# An antibody Fv against a Hymenobacteraceae carrier domain

A methionine begins the target chain, and in the starting model it nestles between the antibody's heavy and light domains. The target is a carrier domain-containing protein from Hymenobacteraceae. Every structure and binding effect described here is computed, not measured.

Target sequence: MHSYTNRLRYDVACLISDLKHIETFQLLRKPQLEQHGLELLDVVDIILEVEKKYGVEITDDLPVFTIHDFAHIIEVQSLRQAS

Starting design: VH: QVQLQQSGAELVKPGASVKLSCKASGYDFDFFYMYWVKQRPGQGLEWIGEILYEDGDINFNEKFKSKATLTVDKSSSTAYMQLSSLTSEDSAVYYCTRDDGKEYWGQGTLVTVSA VL: DIQMTQSPASLSVSVGETVTITCRASENVGLELAWYQQKQGKSPQLLVYAVQFLEDGVPSRFSGSGSGTQYSLKINSLQSEDFGSYYCQHADKFPYTFGGGTKLEIK

The predicted pose of the binder on its target:
């Protein structure tokens, strides 16, 4: 049984883990980015890497507080661009 | 390596209940849904429902909401599905499955409901 | 519920042939479309997720495509290990549903 949204949650955690050197399961356990000492510039780095990897645009009005926020944005924006 | 080990085959009488288990091994599974799937010959595959170990968050196919009860035991990394008021329609193979970056399936548990 | 109509129901083909299996959803399922293979007596295995991405370890002769309500699984140059049943599955909204299956048999 497969849910792409749930797979993306894991993939984003792995991306952040590689970029910021935080254990993947720590990110999954505490999905709010602020809980890991990530500051504004760290979040900008994550946004840019997500945009690069998935070919999506994350505008300033989109919430990016949690791993779930990124997973949702990726799925929605990828669908819009596939048209 | 993540492995899902399901309980053995069940032969049960109509009207009884059965509790099936799915033991996860390897990594911490607190944050991944465990899905349950039914397969009958001629009926294909049916999603029964899902449970998240972390929150005990449960989503059901409405068709199975009164038939199946999903629970987890975090200390043993085991998910359970109880099937109640068994009929011949419940005779099937039941799978557990999860995705932790790669999708894994248990080996299936055959349930046979026979008078 | 979203109905997943899969065709053909069965297909008899030879090793080396190219096969296309189709899946029609009663509603747009976006990217929430997966393909499964099930060999006789075995558990289902994920082949393709998000319409077009291959699960790790799946050979490149498999490909997925489609959008909206029409989706396809293509198998180029069939191998003997490819015979079995194939299912599409959506996860767009509850309940998640599978197609009726396609049984791929050796000719």
């Amino acid at each position: 049984m497969h849910s792409y949204t749930n797979r993306l949650r894991y993939d984003v955690a792995c991306l952040i883990s590689d970029l910021k050197h935080i254990e993947t399961f720590q990110l999954l356990r505490k999905p709010q980015l602020e809980q890991h000492g990530l500051e504004l510039l760290d979040v900008v780095d994550i946004i840019l890497e997500v945009e690069k990897k998935y070919g999506v645009e994350i505008t300033d009005d989109l919430p990016v507080f949690t791993i779930h926020d990124f997973a949702h944005i990726i799925e929605v924006q990828s669908l819009r661009q596939a048209s | 390596q993540v492995q899902l080990q399901q309980s053995g085959a069940e032969l049960v009488k109509p009207g009884a209940s059965v509790k099936l288990s799915c033991k996860a091994s390897g990594y911490d599974f607190d944050f991944f849904y465990m899905y349950w799937v039914k397969q009958r010959p001629g009926q294909g595959l049916e999603w029964i429902g899902e449970i998240l170990y972390e929150d005990g968050d449960i989503n059901f196919n409405e068709k199975f909401k009164s038939k199946a009860t999903l629970t987890v035991d975090k200390s043993s990394s085991t998910a359970y599905m109880q099937l109640s008021s068994l009929t011949s329609e419940d005779s099937a193979v039941y799978y557990c499955t999860r995705d932790d970056g790669k999708e894994y399936w248990g080996q299936g548990t055959l349930v046979t409901v026979s008078a | 519920d979203i109905q997943m109509t899969q065709s053909p129901a069965s297909l008899s083909v030879s090793v080396g042939e190219t096969v296309t299996i189709t899946c029609r959803a009663s509603e747009n399922v976006g990217l929430e479309l997966a393909w499964y293979q099930q060999k006789q007596g075995k558990s289902p295995q994920l082949l393709v997720y998000a319409v077009q991405f291959l699960e790790d370890g799946v050979p490149s002769r498999f490909s997925g495509s489609g959008s909206g309500t029409q989706y396809s699984l293509k198998i180029n140059s069939l191998q003997s290990e490819d015979f079995g049943s194939y299912y599409c599955q959506h996860a767009d909204k509850f309940p998640y549903t599978f197609g009726g299956g396609t049984k791929l048999e050796i000719k």

H: and L: mark the binder's heavy and light chains, each numbered sequentially, and unprefixed residues belong to the target. The starting design is the first working design.

1. Is the variant with H:F31L and H:Y33W, both in CDR-H1, a stronger or weaker binder than the working design? Much weaker, by prediction. H:Phe31 lies against Leu28 and Arg29, and H:Tyr33 against Asn6. With a smaller side chain at one position and a bulkier one at the other, the complex cannot be modelled reliably, and neither swap can be blamed individually.

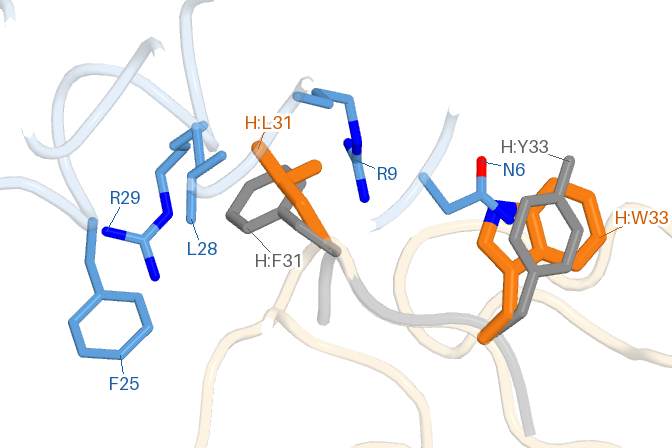
H:F31L and H:Y33W laid onto the earlier pose near Asn6, Leu28 and Arg29, with old side chains gray, new ones orange and target residues blue. Dashes in these pictures mark polar contacts in a single prediction; the discussion ignores those that don't recur across predictions.

2. Does H:F31E alone raise, lower or preserve binding? It lowers predicted binding sharply. An acid replaces the ring that covers Leu28 and Arg29, and no trustworthy binding arrangement emerges. This design may depend on that packing, but there are no new contacts to check the idea against.

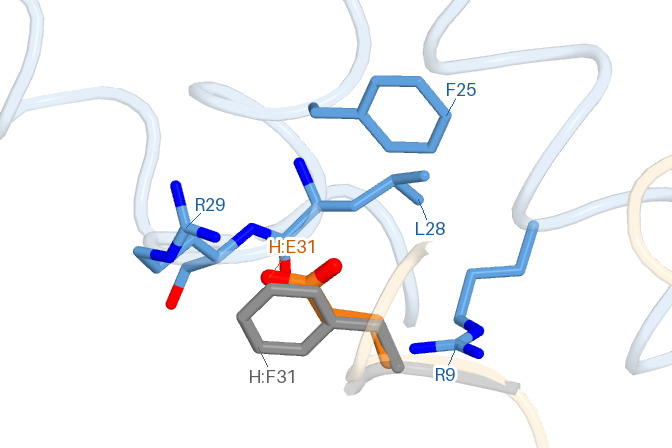
H:F31E laid onto the earlier pose beside Phe25, Leu28 and Arg29.

3. How does the framework swap L:Y49L rate? As very harmful to predicted binding. L:Tyr49 rests against His2 and Tyr4, and with leucine the binder's placement becomes uncertain. A branched side chain may be a poor substitute for a flat ring beside these aromatic residues.

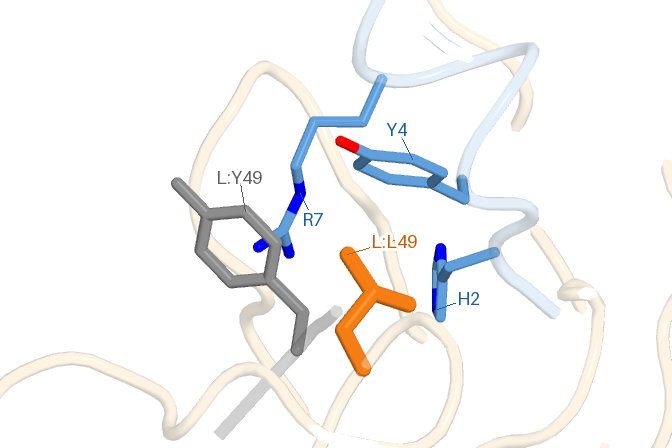
L:Y49L with His2, Tyr4 and Arg7.

4. Do L:F53K and L:Y96W together hurt or help? They help, the model predicts. In CDR-L2, phenylalanine only grazes Tyr4, whereas lysine settles against it, plausibly using its long hydrocarbon stem. In CDR-L3, tryptophan keeps the tyrosine's contact with Met1 and offers a broader ring. Either swap could be responsible, and both enter the working design.

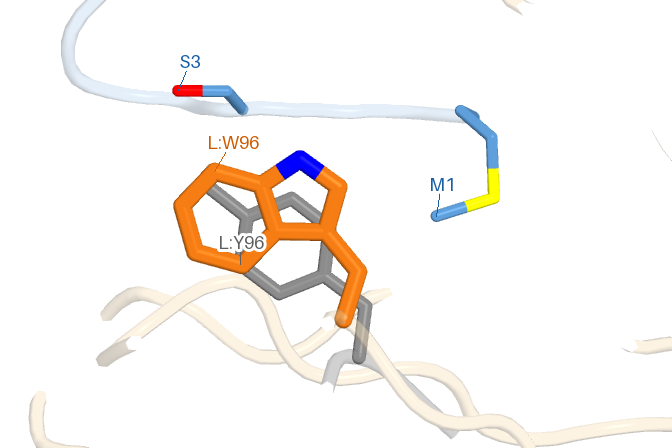
L:Y96W with Met1 and Ser3.

5. Is the H:F32M variant stronger or weaker than the working design? Stronger, by prediction. Both side chains contact Tyr10 from CDR-H1, so the visible differences lie elsewhere. H:Asp99 now packs against Arg7, the H:Gly101 backbone hydrogen-bonds to it, and L:Trp96 reaches Ser3, while L:Tyr49 loses touch with Arg7. Flexible methionine may let the binder seat itself better, and it is carried forward.

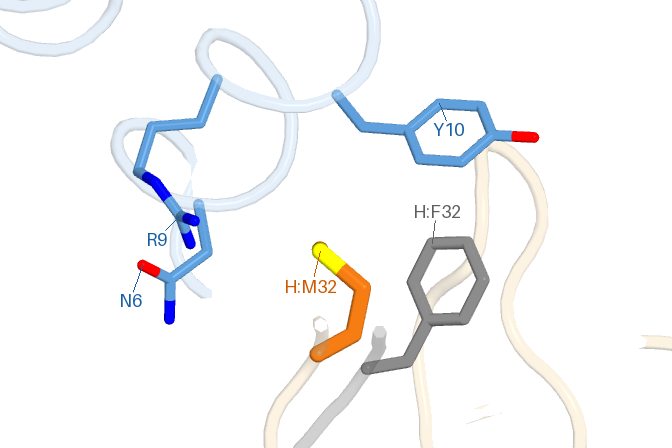
H:F32M with Asn6, Arg9 and Tyr10.

6. Do H:D28T and H:F31E raise, lower or preserve binding? They raise predicted binding. Position H:28 has no lasting target contact before or after. H:Glu31 gives up the phenylalanine's contact with Phe25, still lies against Leu28 and Arg29, and forms a salt bridge with Arg29. Nearby, H:Phe29 gains contact with Leu28.

   This same glutamate fared badly in trial 2, so its surroundings evidently matter. Removing the neighbouring negative charge may help, as may the swaps adopted since. Both changes join the working design.

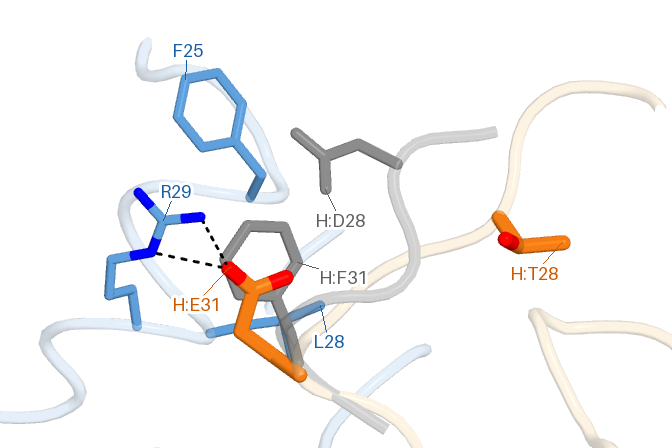
H:F31E and H:D28T with Phe25, Leu28 and Arg29.

7. How does the pair H:Y33K and H:Y35R rate? As very harmful to predicted binding. Lysine only brushes Asn6, as H:Tyr33 does. Arginine hydrogen-bonds to the Met1 backbone but lacks H:Tyr35's packing against Met1 and its hydrogen bond to Asn6. H:Phe29 also leaves Tyr10, Thr24 and Phe25, and new contacts from H:Asp99 and H:Glu103 do not compensate. Added positive charge may suit the greasy methionine pocket poorly.

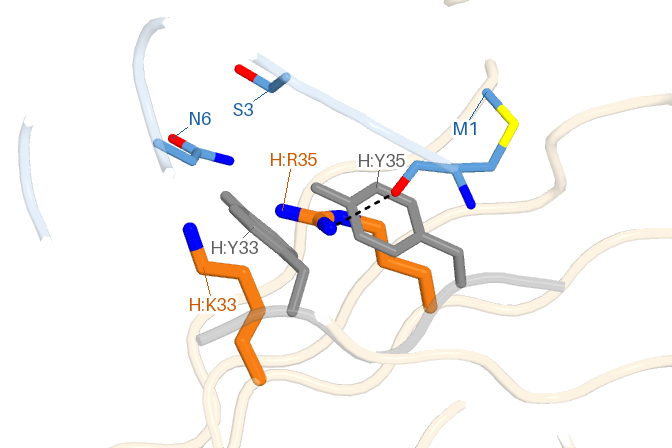
H:Y35R and H:Y33K with Met1, Ser3 and Asn6.

8. Do L:E32W and L:A91Y hurt or help? They hurt predicted binding badly. Although close to the like-charged Glu75, L:Glu32 in CDR-L1 hydrogen-bonds to the backbone of Tyr4 and Thr5 and to the Thr5 side chain. L:Ala91 in CDR-L3 sits against Ser3. The variant yields no dependable complex, perhaps because large rings crowd this stretch and displace its polar partner.

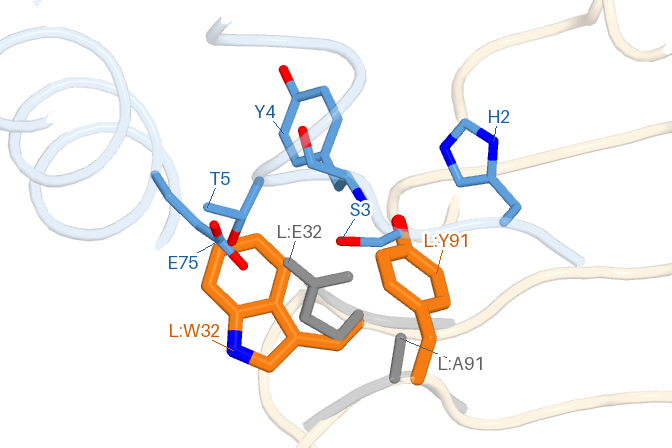
L:E32W and L:A91Y laid onto the earlier pose near Ser3, Tyr4, Thr5 and Glu75.

9. Is the H:M32F variant stronger or weaker than the working design? Much weaker, by prediction. Methionine now touches Asn6, Tyr10 and Leu28, and the restored phenylalanine misses Asn6. H:Phe29 also loses Tyr10, Thr24 and Leu28, although H:Asp99 gains a hydrogen bond to His2. Together with trial 5, this suggests that a pliable side chain fits here better than a rigid ring.

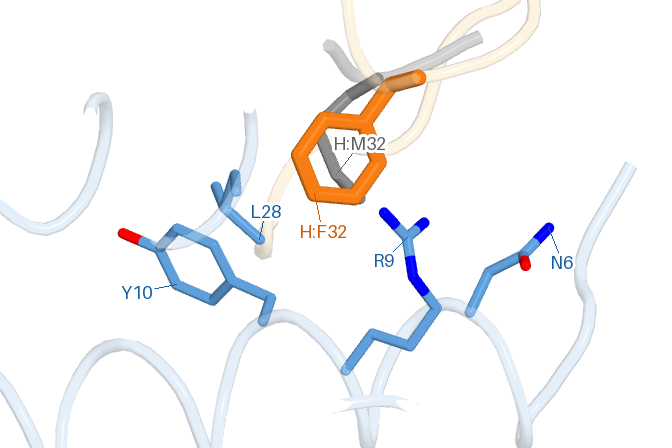
H:M32F with Asn6, Tyr10 and Leu28.

10. Do H:Y33F and L:L31G raise, lower or preserve binding? They lower predicted binding sharply. Position H:33 skims Asn6 with or without its hydroxyl. L:Leu31 in CDR-L1 covers Tyr4, Ser78 and Leu79, whereas glycine hardly reaches Leu79, and adjacent L:Glu32 trades contact with Glu75 for Ser3. Losing the leucine's hydrophobic surface is the likelier cause, though neither swap is tested alone.

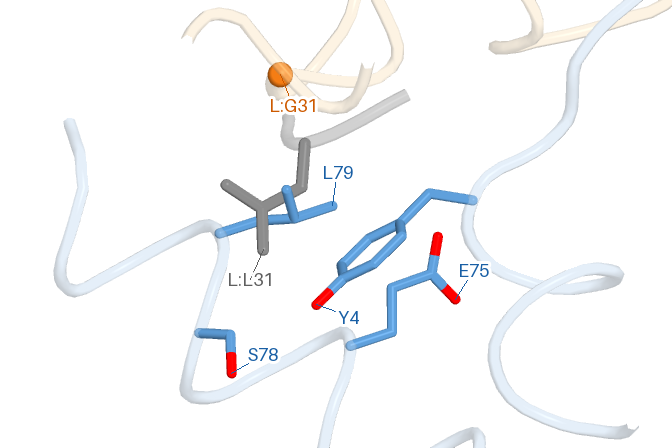
L:L31G with Tyr4, Ser78 and Leu79.

11. How does the pair H:D99S and L:Y49N rate? As very harmful to predicted binding. In CDR-H3, serine gives up the aspartate's salt bridge with Arg7 and hydrogen-bonds to the Met1 backbone instead. Asparagine keeps the tyrosine's contact with His2 but loses Tyr4, and H:Phe29 leaves Tyr10, Thr24 and Phe25. The missing charge, the missing ring or both could explain the drop.

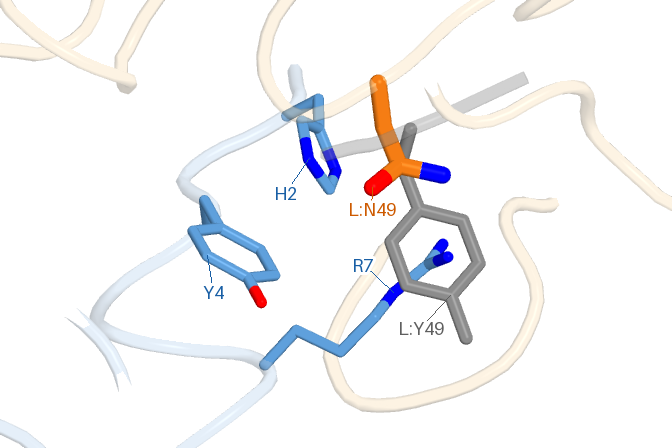
L:Y49N with His2, Tyr4 and Arg7.

12. Does L:A91R hurt or help? It hurts predicted binding badly. A long, charged side chain replaces the methyl group beside Ser3, and the model finds no convincing placement. As with tyrosine in trial 8, lack of room is a plausible reason.

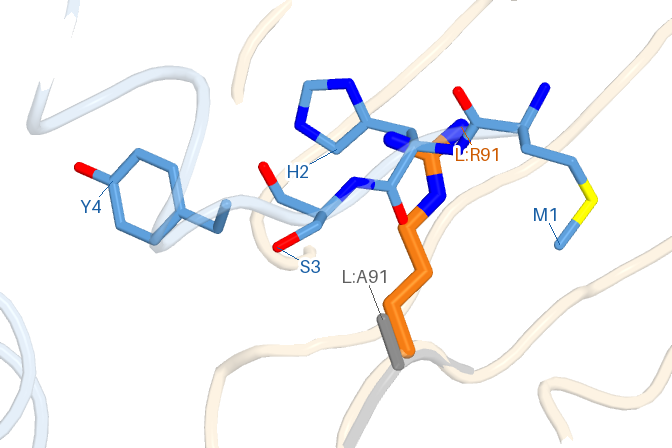
L:A91R laid onto the earlier pose near His2, Ser3 and Tyr4.

13. Is the H:Y35Q variant stronger or weaker than the working design? Weaker, by prediction. Glutamine still touches Met1 and hydrogen-bonds to its backbone, but the tyrosine's bond to Asn6 disappears. H:Thr97 and L:Tyr36 also lose their hold on Met1. Tyrosine seems to suit this spot because it both lines the pocket and reaches Asn6.

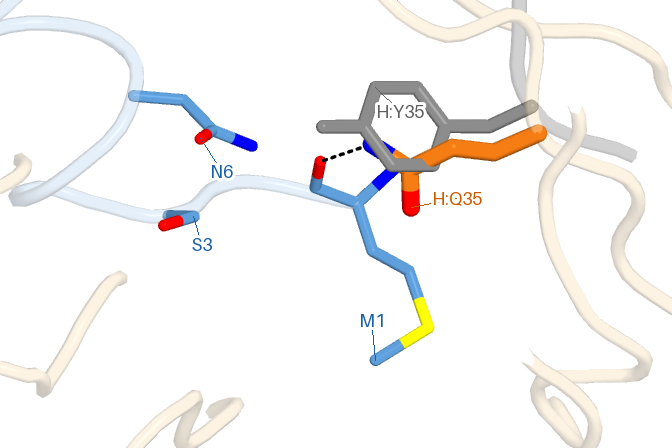
H:Y35Q with Met1, Ser3 and Asn6.

14. Do H:Y27S and H:E103G raise, lower or preserve binding? They lower predicted binding sharply. H:Tyr27 in CDR-H1 only grazes Phe25, and serine makes no lasting contact. H:Glu103 in CDR-H3 lightly touches Met1, His2 and Arg7, and glycine brushes just Arg7. Such faint contacts hardly explain the drop. The original residues may support their surroundings, since L:Tyr36 releases Met1 and H:Asp99 stops packing against Arg7, even as other contacts form with Met1 and His2.

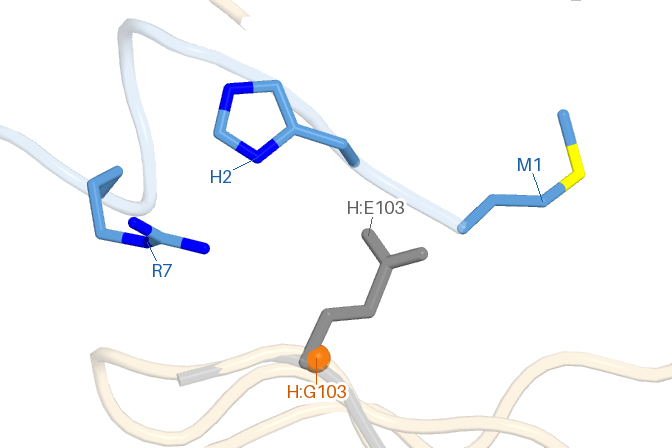
H:E103G with Met1, His2 and Arg7.

15. How does L:Y49E rate? As harmful to predicted binding. Glutamate keeps the tyrosine's contacts with His2 and Tyr4, adding a hydrogen bond to His2 and a salt bridge with Arg7. These gains do not explain the result. Possibly the ring fits better, or another acid is unwelcome where H:Asp99 and L:Glu55 already pair with Arg7.

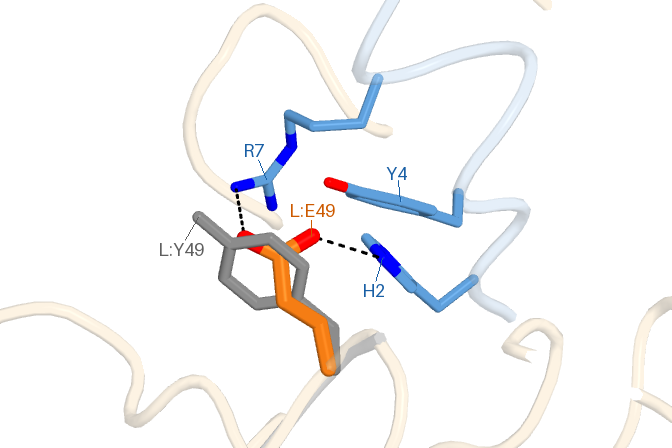
L:Y49E with His2, Tyr4 and Arg7.

The best design overall comes from trial 6. It carries H:D28T, H:F31E, H:F32M, L:F53K and L:Y96W, has a confidently modelled interface, and is predicted to bind far better than the start.

Final design: VH: QVQLQQSGAELVKPGASVKLSCKASGYTFDEMYMYWVKQRPGQGLEWIGEILYEDGDINFNEKFKSKATLTVDKSSSTAYMQLSSLTSEDSAVYYCTRDDGKEYWGQGTLVTVSA VL: DIQMTQSPASLSVSVGETVTITCRASENVGLELAWYQQKQGKSPQLLVYAVQKLEDGVPSRFSGSGSGTQYSLKINSLQSEDFGSYYCQHADKFPWTFGGGTKLEIK

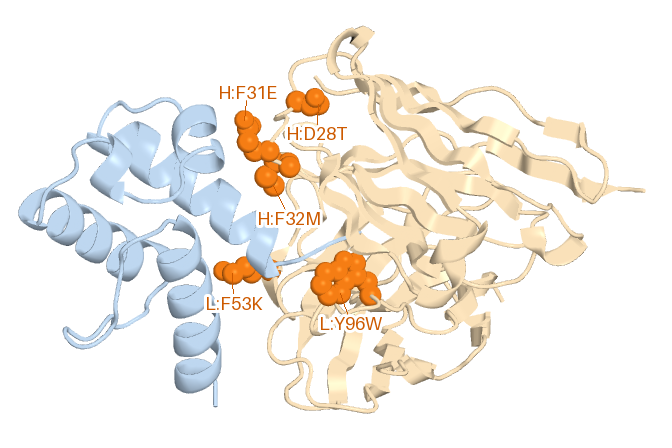
The whole final complex, with the target pale blue, the binder pale orange and side chains that differ from the start as orange spheres.

What does this target want from a binder? The predictions favor a largely aromatic pocket for Met1, including H:Tyr35, H:Trp47, L:Tyr36, L:Trp96 and L:Phe98. Along the residues that follow, they favor a ring at L:49 for His2 and Tyr4, a small side chain at L:91 beside Ser3, hydrophobic L:Leu31 against Tyr4 and Leu79, and hydrogen bonds from L:Glu32.

Around Tyr10 and Leu28, the preferred arrangement is flexible H:Met32 alongside aromatic H:Phe29. Acids meet the arginines: H:Asp99 and L:Glu55 at Arg7, and H:Glu54 and H:Glu31 at Arg29, though H:Glu31 is favored only in the later setting.

The predictions argue against bulk at L:91, phenylalanine at H:32, and trading the tyrosines at H:35 or L:49 for nonaromatic side chains, even ones that add a hydrogen bond or salt bridge.